The starting design was a minibinder of 94 residues, whose three helices lay against a loop-rich face of the target, a macro domain-containing protein.

Target sequence: MKYKEEVKDLFSVSEDYYFAHCISADFGMGKGIVVEFNKRFDMKHILQRKYPEYAKHFMDCKISGDCILEGRVLNLITKERYFHKPTLAAMKAALQKMKEICERESIYKIAMPTIGAGLDRLKWEDVATQIKNVFEDTEIEILVCKLK

Starting design: SSAELIAAFKQFLKDLYSYLVSNFNLTDPEAVYIAVFLEMIFYLFTEILQARDQLESGEITEEEFKETIKELFKDFKAHYKQNQDDFKEAVAAQ

Predicted starting complex, target first:
């Protein structure tokens, strides 16, 4: 794998990059960078239409980590509700699903923000280690785009 | 125990939701708003009990506990506002 962190506008990357970002299973996209993904790609509406019964269990839903590819966007599903906090276990499982999708769909270049940090309150060191470990044996390039 | 309190509160909230749905003519946006709000309260409850357990075990200090509680309520206020906005949007789309 190739791994790089840069101070860069995520949405300025070349067209051969697929995006990755974290979302909740309820497809709530009201705060953080998911707002921009929803604005640019109509992501919430598309996912709600395609997956109307995704994780719909009042108070009984448990997410162990998942990933949904839609267009150029790899949606890492790391928590049940937008107001939850993810676990490192759910992040790892979502990244493993993303790897499977990338191998199946021949995706070799992924650009992402510092996923799981910020509003989700995971330590970036722990998430970065998970990314490197999951993709270690692949030919995939990971570009982490950080804010200034 | 925290597990017993969590299970009891969960069942109470499920029963409350069932009562409201069965006895009121809720619109779809109203039912969603209420369900999400009850899940927020349940999540807040579980997080408070987890923090208390961490304090009692020595995993966190009293200062860390107070900061955790402060952040939980700050987050709850923000999420409450988002649920209100989602409700208004759903009503407007009818």

The first two helices enclosed the target's F58 and M59, with the binder's K10 and K14 pairing with target D60 and its E39 with target R81. The second and third helices met another target loop, around Y82 and F83. All structures and binding outcomes described here were computed, and none was measured.

## Round 1: A35K

The complex between the target and the A35K variant was predicted to be about as tight as the starting one. Lysine, in the second helix, leaned against the target's F58 as alanine had, so the longer side chain apparently fitted without adding much. The swap was not kept.

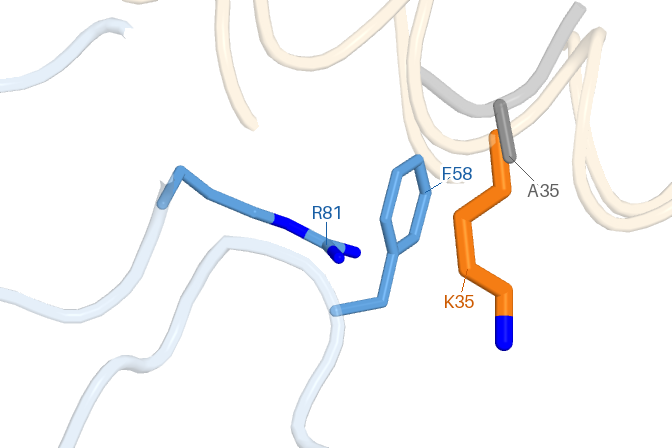
A35K beside target F58 and R81, with the old side chain gray, the new one orange and target residues blue, as in all close-ups. Throughout, dashed lines are the polar contacts of just the one model drawn; only those that persist from model to model count as bonds in the text.

## Round 2: E39K

For E39K, the computed call was a steep fall in binding. The binder's glutamate had lain against target F58, M59 and F83 while forming a salt bridge with R81. With lysine, no reliable binding arrangement emerged, plausibly because the swap turned attraction to that arginine into repulsion.

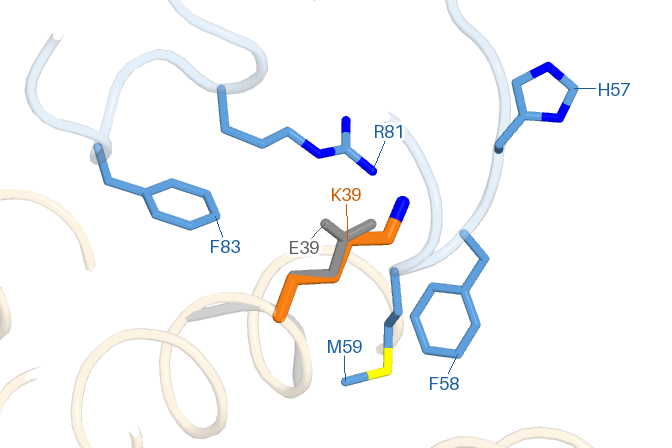
E39K laid onto the earlier design's pose, with target H57, F58, M59, R81 and F83.

## Round 3: E47Q

With E47Q, the binder was predicted to hold the target about as firmly as before. Neither glutamate nor glutamine made lasting contact from this second-helix position, which probably explained why the charge mattered little. The starting design remained the best so far.

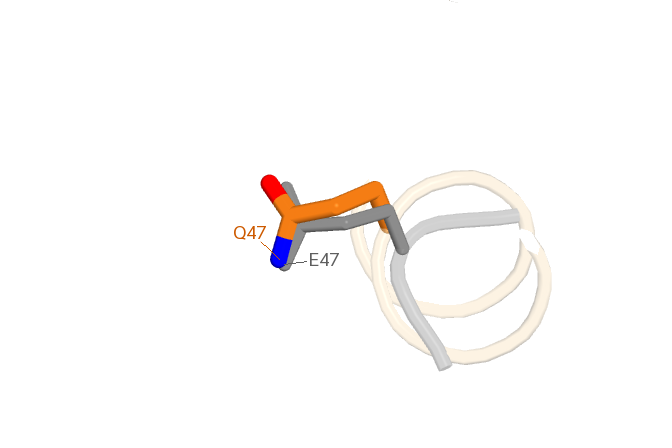
E47Q, with no target residue near enough to draw.

## Round 4: M40E and N83P

The variant carrying M40E and N83P was predicted to bind far less tightly. The binder's M40 had rested on target Y82 and F83, and its N83 had shared a backbone hydrogen bond with Y82. The variant could not be placed with confidence. A charge against aromatic rings or a proline disrupting the third helix could each have been responsible.

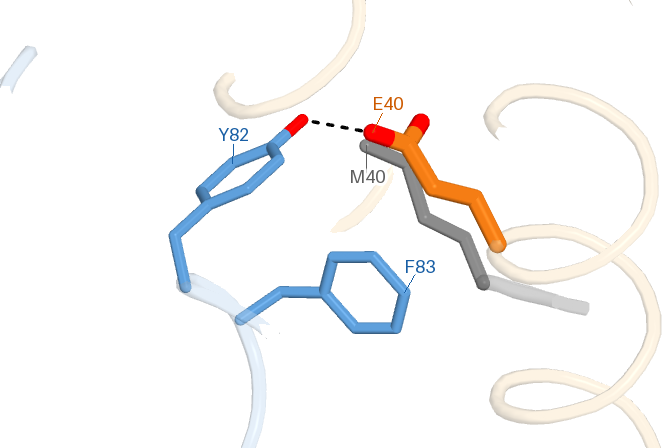
M40E beside target Y82 and F83.

## Round 5: M40Q

The prediction for M40Q was that binding rose. Glutamine preserved methionine's contact with target F83 and replaced its packing against target Y82 with a hydrogen bond, a plausible use for a neutral amide beside a tyrosine.

Elsewhere, the binder's D28 gained a salt bridge with target K56, E39 took over from K10 in hydrogen bonding to the target's M59 backbone, and Y43 lost its bond to the target's K85 backbone. The gain may therefore have reflected a wider adjustment. M40Q was carried forward as the best design so far.

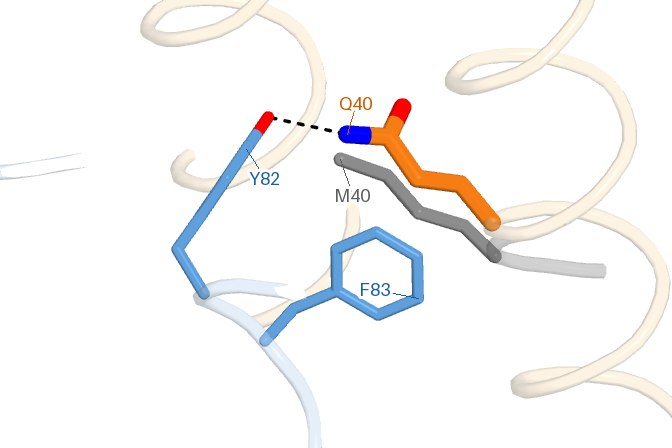
M40Q beside target Y82 and F83.

## Round 6: A35K and F42L

With A35K and F42L, the modelled binder held the target less firmly than the M40Q design did. Both second-helix positions retained their target partners, F58 and M59 respectively. However, the binder's L38 left target F58, and the salt bridge to target K56 and the N83 backbone bond to target Y82 disappeared. Although A35K alone had been neutral in the starting design, neither swap could be singled out here, and both were dropped.

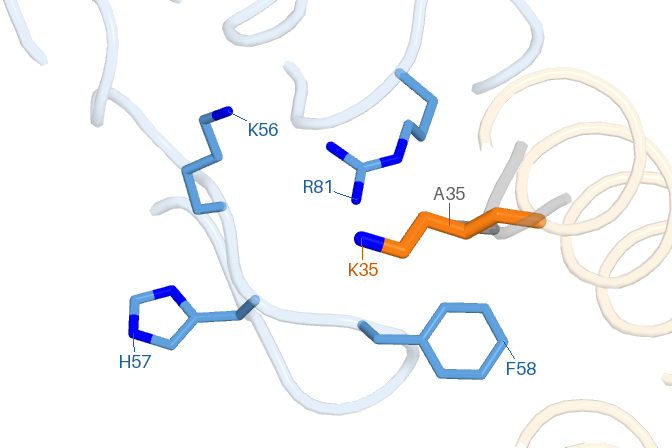
A35K with target K56, H57, F58 and R81.

## Round 7: Q40I and Q82K

The complex formed by the Q40I and Q82K variant was predicted to be much weaker than that of the best design so far. Isoleucine still touched target F83 but could not reproduce glutamine's hydrogen bond to target Y82. In the third helix, the new lysine stayed against Y82, lost glutamine's contact with target G30 and came close to target K44. Repulsion between the lysines was a reasonable suspect, though the two swaps were not separated.

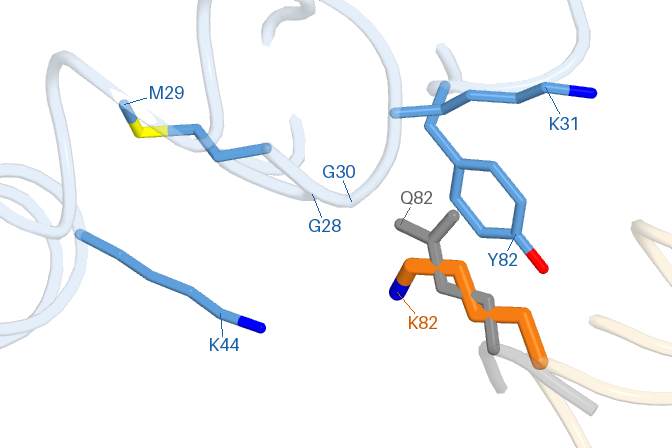
Q82K with target G28, M29, G30, K31, K44 and Y82.

## Round 8: R52K

For R52K, predicted binding was essentially flat. The swap preserved a positive charge in the second helix, where neither side chain engaged the target consistently. The M40Q design stayed in place.

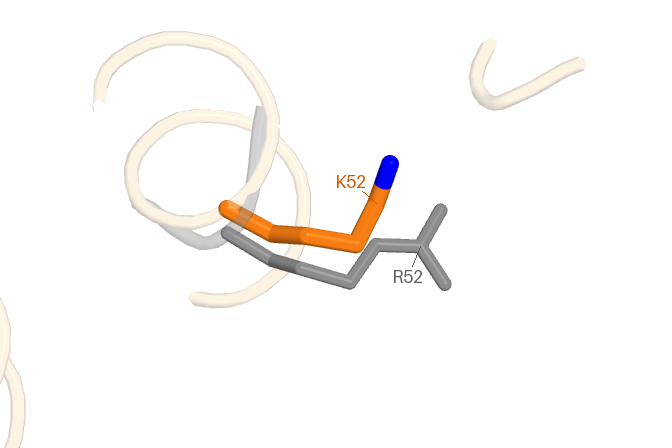
R52K, with no target residue within drawing range.

## Round 9: Q40L and F42L

With Q40L and F42L, the binder was predicted to grip the target more firmly. L40 gave up the hydrogen bond to target Y82 but stayed against F83, while L42 lay against target M59 as phenylalanine had. The binder's K14 also gained contact with M59.

Leucine suits both helices and greasy partners, so a better nonpolar fit may have contributed, and the hydrogen bond from position 40 was evidently dispensable. Neither swap earned sole credit, particularly as F42L had also featured in the weaker variant of round 6. Both were carried forward in the new best design so far.

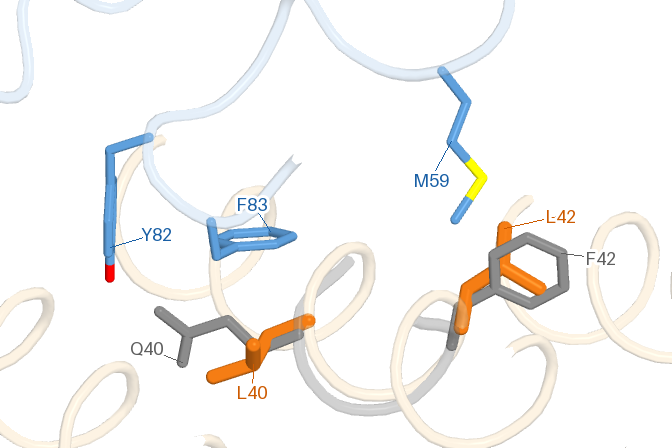
Q40L and F42L with target M59, Y82 and F83.

## Round 10: A78E

The A78E variant was expected to bind about as tightly as the double-leucine design. In the third helix, alanine had only grazed target K31, whereas glutamate formed a salt bridge with it. Exposed ion pairs compete with water, which may explain the lack of benefit. The swap was set aside.

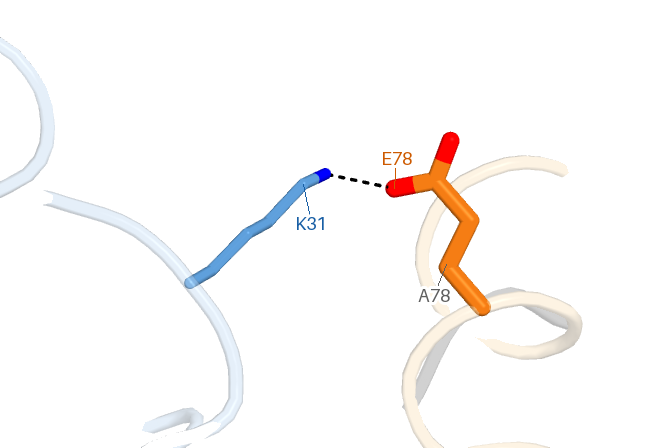
A78E beside target K31.

## Round 11: D75Y

The computed call for D75Y was a large drop in binding, with no dependable placement on the target. This third-helix aspartate had no persistent contact in the best design so far, so lost contacts did not explain the result. It had paired with target K85 and R121 in the starting design, however, suggesting that this basic neighbourhood preferred a small acid to a bulky ring.

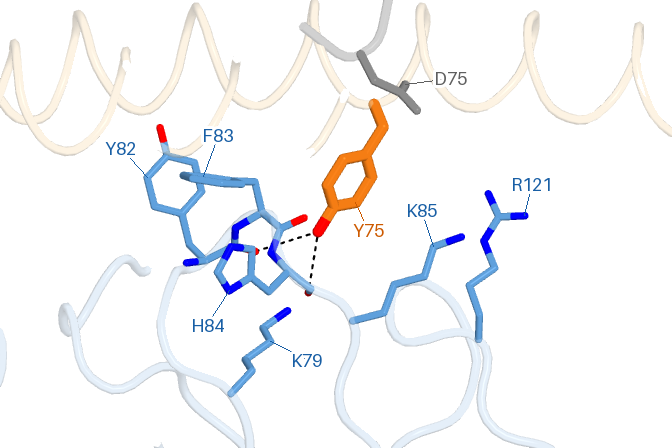
D75Y with target K79, Y82, F83, H84, K85 and R121.

## Round 12: K10N and Y17E

With K10N and Y17E, the binder's predicted hold was far weaker. K10 had touched target M59 and paired with D60, while Y17 had rested against target F58. Neither replacement maintained contact. The binder settled differently, with L13 and K14 also losing their grip on that loop. Together, the swaps appeared to have unseated the first helix.

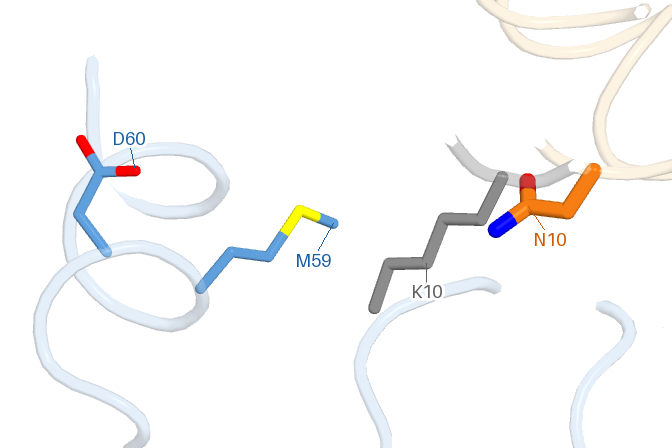
K10N with target M59 and D60.

## Round 13: V32G and A35K

The variant combining V32G and A35K was predicted to bind much less tightly. Glycine lost valine's glancing contact with target A55, lysine stayed against target F58, and the binder's D28 parted from target K56. These modest changes did not readily explain so large a fall. Glycine may have loosened the second helix, but a contribution from A35K could not be excluded.

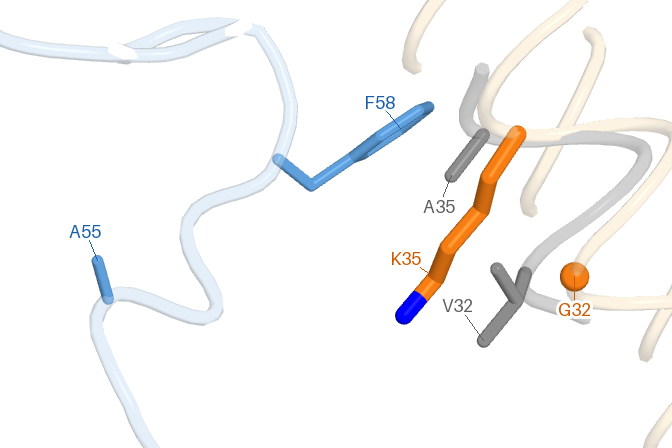
V32G and A35K with target A55 and F58.

## Round 14: L5K

For L5K, the prediction left binding roughly level. Neither leucine nor lysine engaged the target from this spot early in the first helix, so the added charge presumably had little to act on. The double-leucine design remained the best so far.

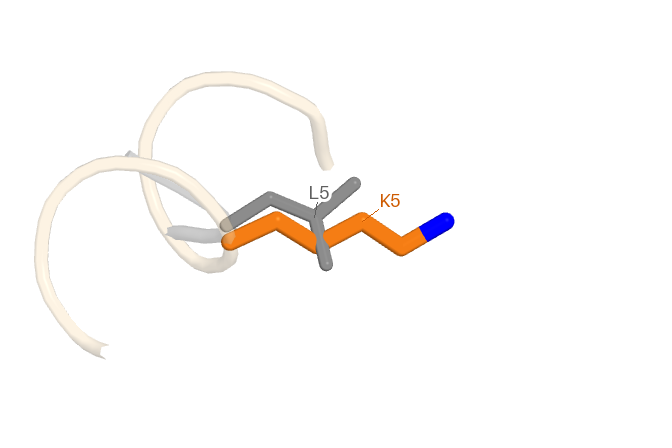
L5K, with no target residue close enough to show.

## Round 15: L42W and D86V

With L42W and D86V, the modelled binder held the target far less firmly, and its position became uncertain. L42 had nestled against target M59, and D86, in the third helix, had formed a salt bridge with target K44. Tryptophan may have overfilled a space that accepted leucine and phenylalanine, while valine removed the pairing charge. Their separate costs remained unknown.

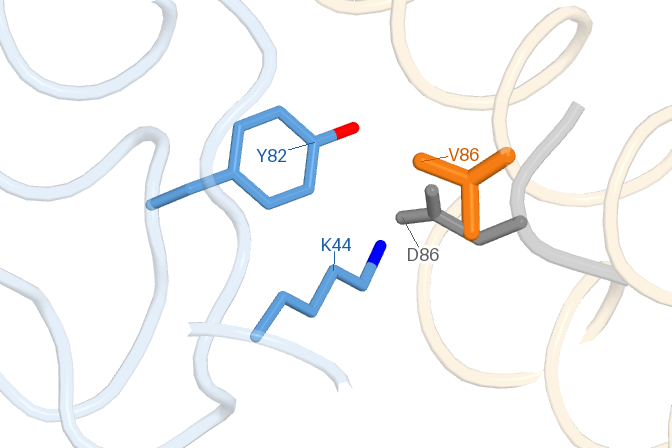
D86V with target K44 and Y82.

## Round 16: K10R and V32E

The complex with the K10R and V32E variant was predicted to be far weaker, and no trustworthy arrangement was found. Arginine retained the charge that K10 had offered target D60, but its broader tip may have fitted poorly beside M59. Glutamate introduced a charge where valine had brushed target A55. Either swap could have caused the loss.

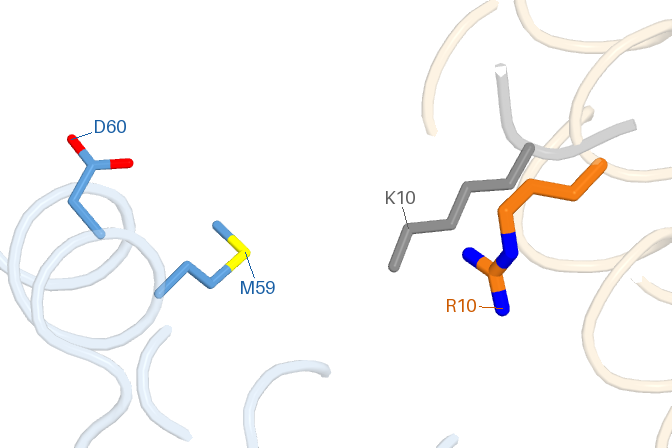
K10R with target M59 and D60.

## The final design and its interface

The best design overall came from round 9 and differed from the start by M40L and F42L. Its interface was modelled with confidence, and it was predicted to bind far better than the starting design.

Final design: SSAELIAAFKQFLKDLYSYLVSNFNLTDPEAVYIAVFLELILYLFTEILQARDQLESGEITEEEFKETIKELFKDFKAHYKQNQDDFKEAVAAQ

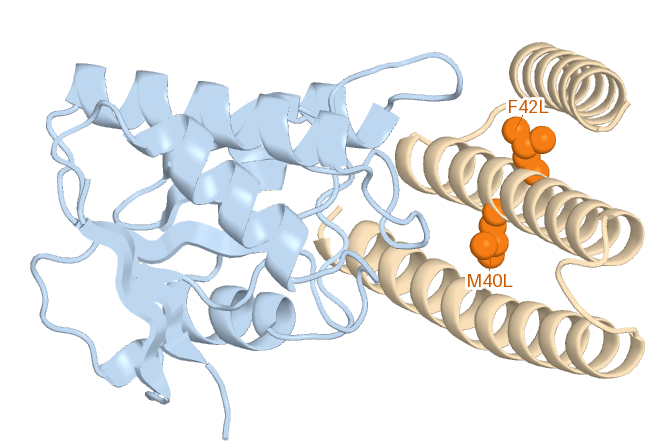
The whole final complex, with the target pale blue, the binder pale orange and side chains differing from the start as orange spheres.

The predictions favored nonpolar cover for two target patches. Binder L13 and L42 met target M59, and Y17, A35 and L38 met F58, while L40, Y43, H79 and Q82 covered the target's Y82 and F83 loop. Position 40 did well with an uncharged side chain, either glutamine or leucine, and leucine at both 40 and 42 was the best combination tried.

Around these patches, the predictions favored complementary charges: binder lysines at 10 and 14 for target D60, and binder acids at 39 for target R81, at 28 for K56, and at 86 and 89 for K44. An extra salt bridge from position 78 brought no clear gain, nor did swaps at 5, 47 and 52.

The clearest changes to avoid were charge reversal at binder position 39 and tyrosine at 75. Evidence from paired swaps also argued, less directly, against replacing K10, Y17, V32 or D86, putting an acid or isoleucine at 40 or tryptophan at 42, placing lysine near target K44, or introducing glycine or proline into the binder's helices.